Engineer: The target site has a phenylalanine on a strand, with several binder side chains gathered around it. What are we looking at?

The target is the Activator of Hsp90 ATPase homolog 1-like protein from Cruoricaptor ignavus: MEPIVLNIRILKPVEKVWDLYTKPEHITKWNVQSGEWSCPKVDVDFREGGHFRFTMLLKKFKFSYDIAGTYSRIDMHRHITMAMEDGREVNVDFQPLDAATTDITYSFMPRKGLSWRTQRENWYNILDNFHKYAERQK

The starting design is an 86-residue minibinder: EDEEMSEEEIEEEMKEVVEEELGKNPKSKVMLEKVKQFLKDNGLEELFKKTLRQFASPEDRARLIRTIARAVIRLVRERERRRRRR

Analyst: That is the target's Phe63, met by the binder's Phe55, Arg63, Leu64 and Thr67. All the structures and binding effects here come from computation, not measurement.

Engineer: The first step combines the binder replacements Q54L and R85L. Is predicted binding preserved?

Analyst: Preserved and greatly improved, so this becomes the parent. In the binder's third helix, Gln54 hydrogen-bonds to and packs against the target's Gln33. Leucine gives up the bond but packs against Gln33, Trp37 and Asn122, and a nonpolar side chain plausibly suits the tryptophan ring. Position 85 has no steady contact either way, which points to Leu54, though the replacements aren't tested separately.

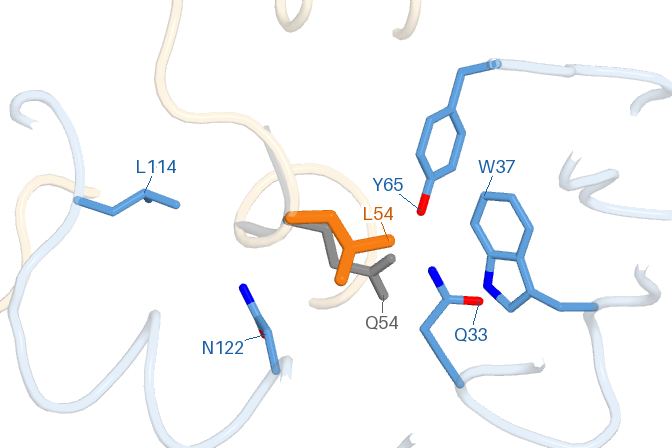
Q54L near the target's Gln33, Trp37 and Asn122, with the old side chain gray, the new one orange and target residues blue. The close-ups each come from a single predicted structure, whose polar contacts are dashed; the discussion ignores those that don't recur across predictions.

Engineer: Does the D60M variant retain less predicted affinity than the parent?

Analyst: No, it is predicted to hold more, and it becomes the parent. Asp60, in the binder's fourth helix, has no steady target contact, whereas methionine packs against the target's Tyr65. A flexible, uncharged chain against that ring probably explains the gain, even though the binder's Leu47 loses contact with the target's Leu58.

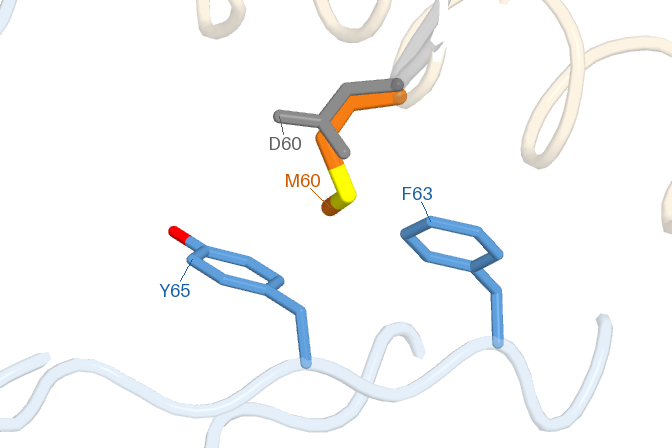
D60M beside the target's Phe63 and Tyr65.

Engineer: Do R63V and L64W together leave the modelled affinity intact?

Analyst: No, modelled affinity drops, so the parent stays. Both sit in the fourth helix, against the target's Phe63. Tryptophan also reaches the target's Leu58 and Phe61, but valine cannot make arginine's hydrogen bond to the backbone of the target's Ser64, and the binder's Met60 leaves Tyr65. Those losses may outweigh the added packing.

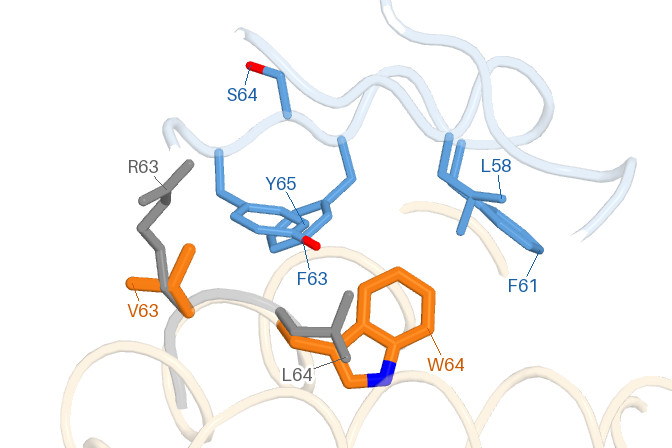
R63V and L64W with the target's Leu58, Phe61, Phe63, Ser64 and Tyr65.

Engineer: Are D2S and L54E expected to make the binder less effective?

Analyst: Yes, far less effective in the prediction, and both are dropped. Glutamate hydrogen-bonds to the target's Gln33 but loses all of leucine's packing, while the binder's Arg53 loses contacts with the target's Thr118 and Asn122. Ser2, in the opening loop, only grazes the target's Ser115, where Asp2 has no steady contact. The likelier cause is a charge placed in a nonpolar spot.

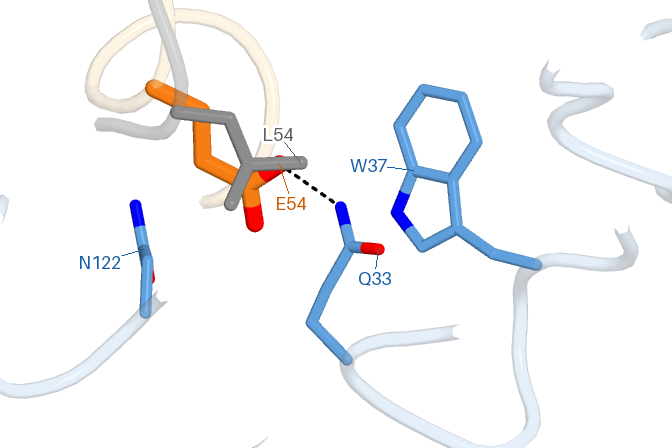
L54E near the target's Gln33, Trp37 and Asn122.

Engineer: Is computed binding preserved with K29S?

Analyst: Yes, computed binding is essentially preserved, and the parent is unchanged. Neither lysine nor serine at this second-helix position steadily touches the target. Elsewhere, the binder's Arg53 gains a salt bridge to the target's Glu121, without evident benefit.

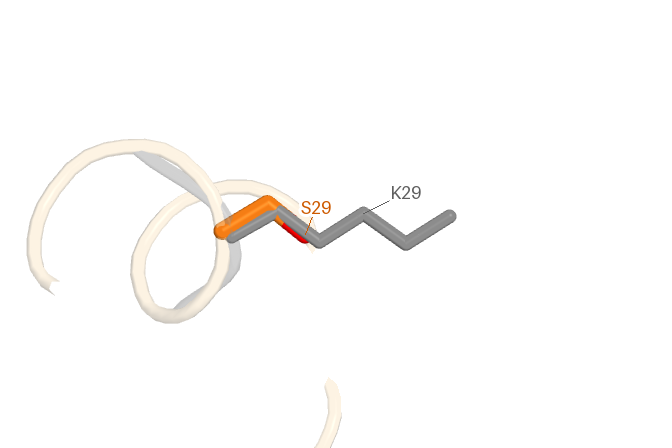
K29S, with no target residue close enough to be drawn.

Engineer: Does the variant with M60L and R61A retain less predicted affinity?

Analyst: Yes, it is predicted to retain far less, so neither carries forward. Leucine still packs against the target's Tyr65, but alanine removes Arg61's hydrogen bond to the backbone of the target's Gly113. The binder's Arg53, Leu54 and Ala56 each lose a contact too. Arg61 may anchor this region, although leucine's different shape could share the blame.

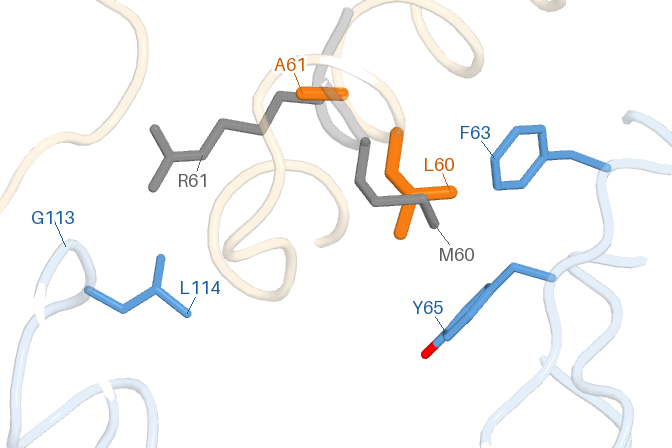
M60L and R61A with the target's Phe63, Tyr65, Gly113 and Leu114.

Engineer: Do E1A and L47S leave the expected affinity intact?

Analyst: No, expected affinity falls, and the parent stands. Leu47, in the third helix, packs against the target's Glu36, which the short, polar serine hardly reaches. Alanine at the binder's tip loses only a faint touch on the target's Ser115, so the missing leucine bulk seems the more likely cause.

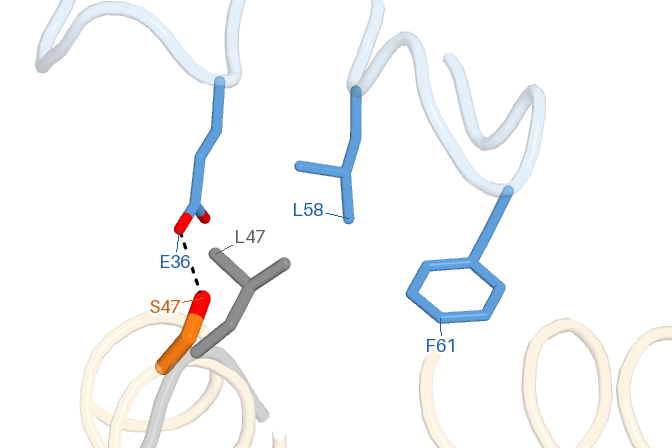
L47S near the target's Glu36, Leu58 and Phe61.

Engineer: Do D2T and L47W render the binder less effective in the model?

Analyst: Yes, modelled binding is weaker, and the pair is set aside. Thr2 just brushes the target's Ser115. Tryptophan keeps the packing on the target's Glu36, adds a hydrogen bond to it and reaches Leu58 and Phe61. However, the binder's Leu44, Thr51 and Arg53 lose their packing on the target's Lys60, Trp37 and Thr118, respectively. The large ring may shift the whole third helix.

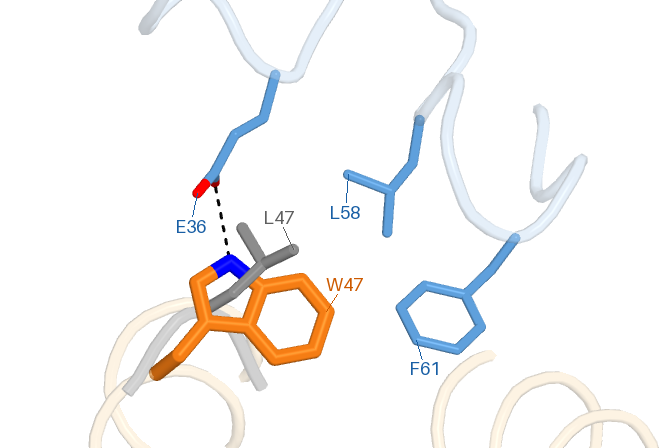
L47W near the target's Glu36, Leu58 and Phe61.

Engineer: Is predicted binding preserved with R53M and L64W?

Analyst: No, predicted binding is greatly reduced, so the parent stays. Arg53, in the third helix, hydrogen-bonds to the target's Thr118 and has a backbone hydrogen bond with Asn122. Methionine keeps only the packing on Thr118, and the neighbouring Leu54 loses the target's Gln33 and Trp37. Trp64 keeps Phe63 and adds the target's Leu58. The lost polar bonds may matter, but Trp64 now appears in two variants with poorer predictions, so it is suspect too.

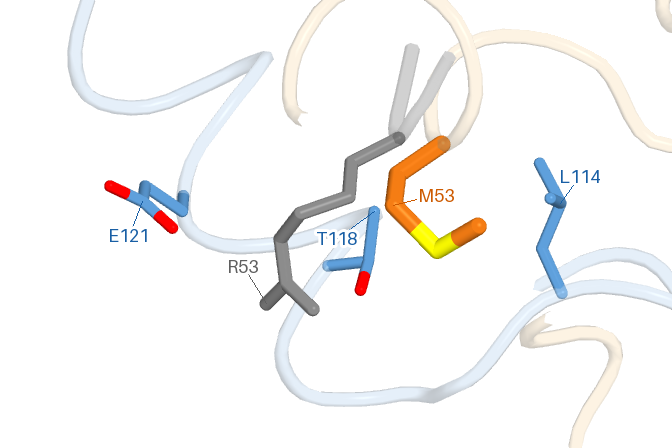
R53M near the target's Leu114, Thr118 and Glu121.

Engineer: Does the variant with E3Q and F55I retain less computed affinity?

Analyst: Yes, computed affinity is much lower, and both are discarded. Position 3 barely meets the target's Gly113 before or after. Phe55, in the loop between the third and fourth helices, lies against the target's Phe63 and Tyr65, while isoleucine reaches only Phe63. The binder's Arg53, Leu54 and Ala56 also lose contacts. Spanning both target rings probably takes a broad, flat side chain.

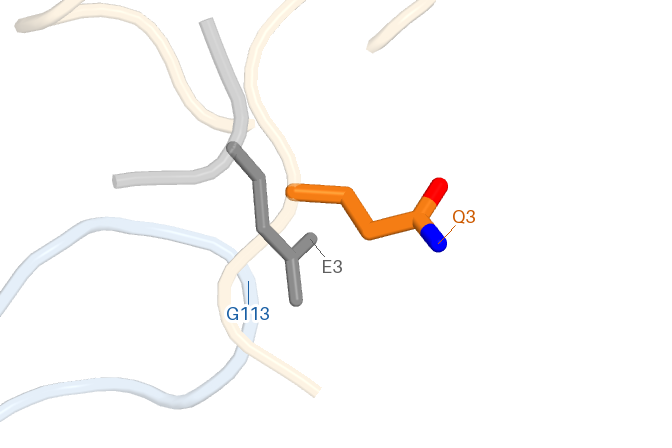
E3Q beside the target's Gly113.

Engineer: Does R63I leave the predicted affinity intact?

Analyst: No, predicted affinity drops, and the parent keeps its arginine. Arg63 lays its long chain against the target's Phe63 and hydrogen-bonds to the Ser64 backbone. Isoleucine loses the bond and nearly all that packing, and the binder's Met60 again leaves Tyr65. This replacement comes alone, which suggests that reach and a polar tip serve better here than a branched hydrocarbon.

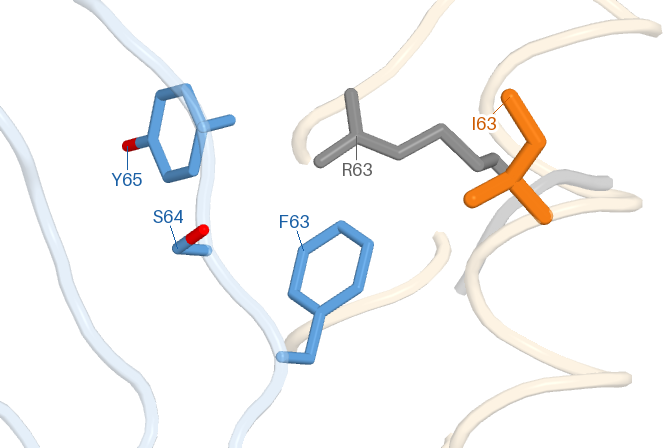
R63I near the target's Phe63, Ser64 and Tyr65.

Engineer: Are F55V and R63N expected to make the binder less effective?

Analyst: Yes, expected binding is far poorer, and neither is kept. The variant has no reliably predicted placement on the target, so its contacts can't be read. Both replacements shorten side chains that rest on the target's Phe63 in the parent, which may leave too little support there.

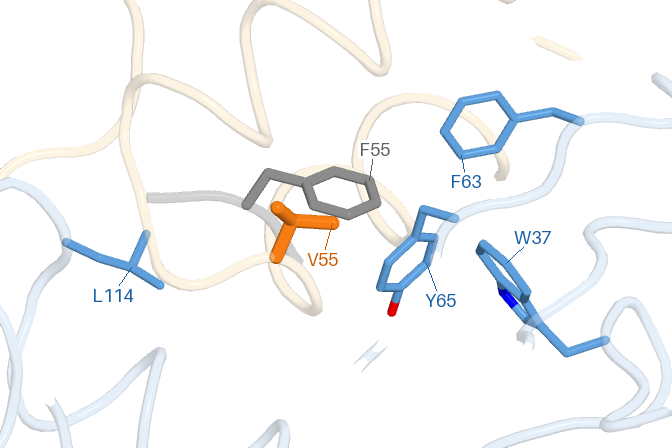
F55V with the target's Trp37, Phe63, Tyr65 and Leu114.

Engineer: Is modelled binding preserved with F48V and L75M?

Analyst: Modelled binding is preserved and improved, making this the new parent. Position 48, in the third helix, has no steady target contact as phenylalanine or valine. In the fourth helix, Leu75 has none either, and methionine only skims the target's Lys60 and Phe61. These contacts don't explain the gain, and neither replacement can be credited alone.

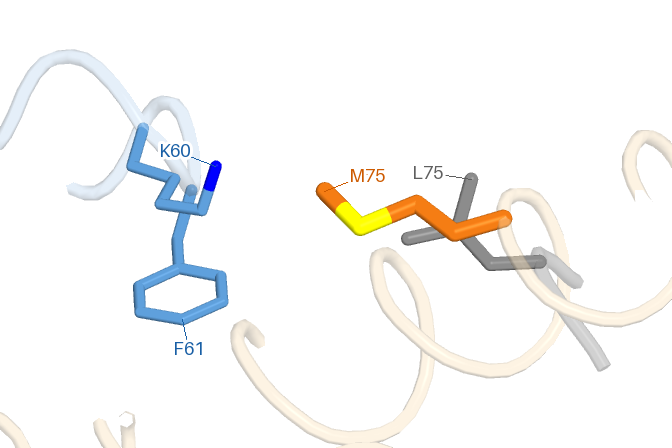
L75M near the target's Lys60 and Phe61.

Engineer: Does the variant with D2V and K36R retain less predicted affinity than this parent?

Analyst: No, it is predicted to retain about the same, and the parent stays. In this parent, Asp2 packs against the target's Leu114 and Ser115 and hydrogen-bonds to Thr118 and the Ser115 backbone. Valine loses all of that, so these loop contacts seem to contribute little. The binder's position 36, in the second helix, has no steady contact with either side chain.

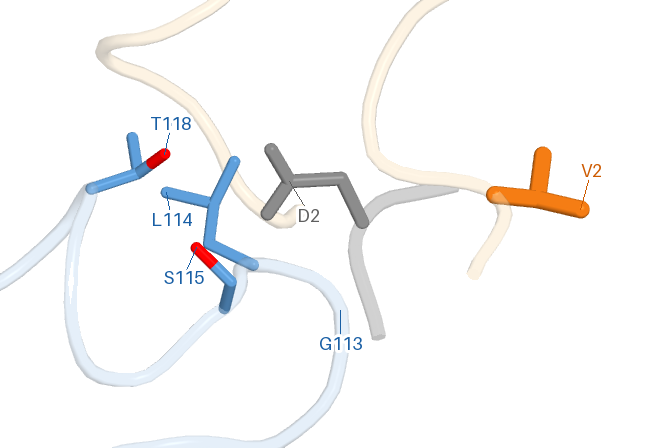
D2V near the target's Gly113, Leu114, Ser115 and Thr118.

Engineer: Do D2V and K49R leave the computed affinity intact?

Analyst: Yes, computed affinity is intact, though no better, so neither is adopted. Valine packs against the target's Ser115 this time, again without aspartate's hydrogen bonds. Position 49, in the third helix, stays positively charged and without steady target contact.

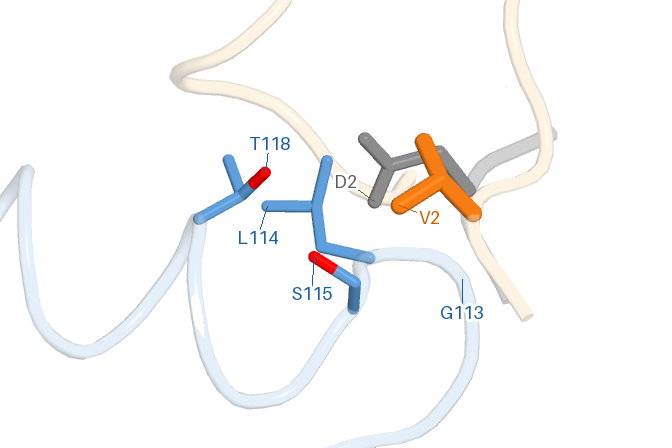
D2V with the target's Gly113, Leu114, Ser115 and Thr118.

Engineer: Does T51S render the binder less effective in the prediction?

Analyst: No, it is predicted to be about equally effective, and the parent stands. Thr51, in the third helix, packs against the target's Trp37. Serine, a methyl group smaller, only grazes Trp37 and the target's Leu58, so that methyl appears dispensable.

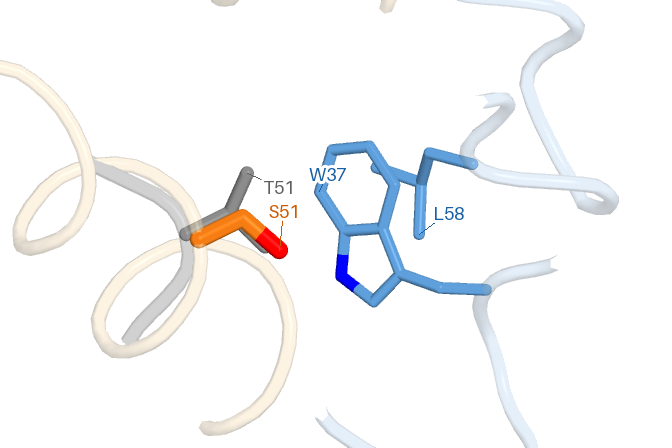
T51S near the target's Trp37 and Leu58.

Engineer: Which design comes out best overall?

Analyst: The one carrying F48V, Q54L, D60M, L75M and R85L. Its predicted binding is far better than the starting design's, and its interface is modelled with confidence.

Its sequence is: EDEEMSEEEIEEEMKEVVEEELGKNPKSKVMLEKVKQFLKDNGLEELVKKTLRLFASPEMRARLIRTIARAVIRMVRERERRRRLR

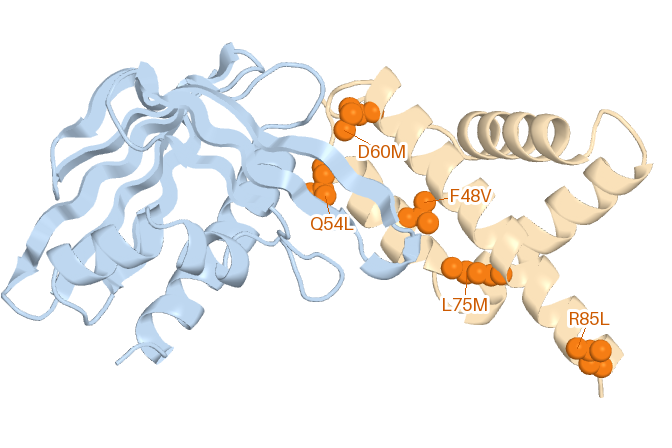
The final complex, with the target pale blue, the binder pale orange and side chains that differ from the start as orange spheres.

Engineer: What does this target want from a binder?

Analyst: The predictions favor nonpolar packing on its aromatic residues. On the binder, that means leucine at 54 against Trp37, phenylalanine at 55 across Phe63 and Tyr65, and methionine at 60 on Tyr65. Leu64 and Thr67 also cover Phe63, while Leu44, Ile68 and Ala71 cover Phe61.

They also favor long side chains that donate hydrogen bonds around that patch. The clearest case is the binder's Arg63, bonded to the target's Ser64 backbone. Arg61 and Arg53 look worth keeping too, though each is replaced only alongside another residue.

The binder's positions 2, 29, 36, 49 and 51 tolerate the replacements tried. With the caution that most evidence comes from pairs, the predictions argue against glutamate at 54, smaller aliphatic residues at 55, shorter side chains at 63, serine in place of Leu47, and tryptophan at 47 or 64, where its extra contacts come with losses elsewhere.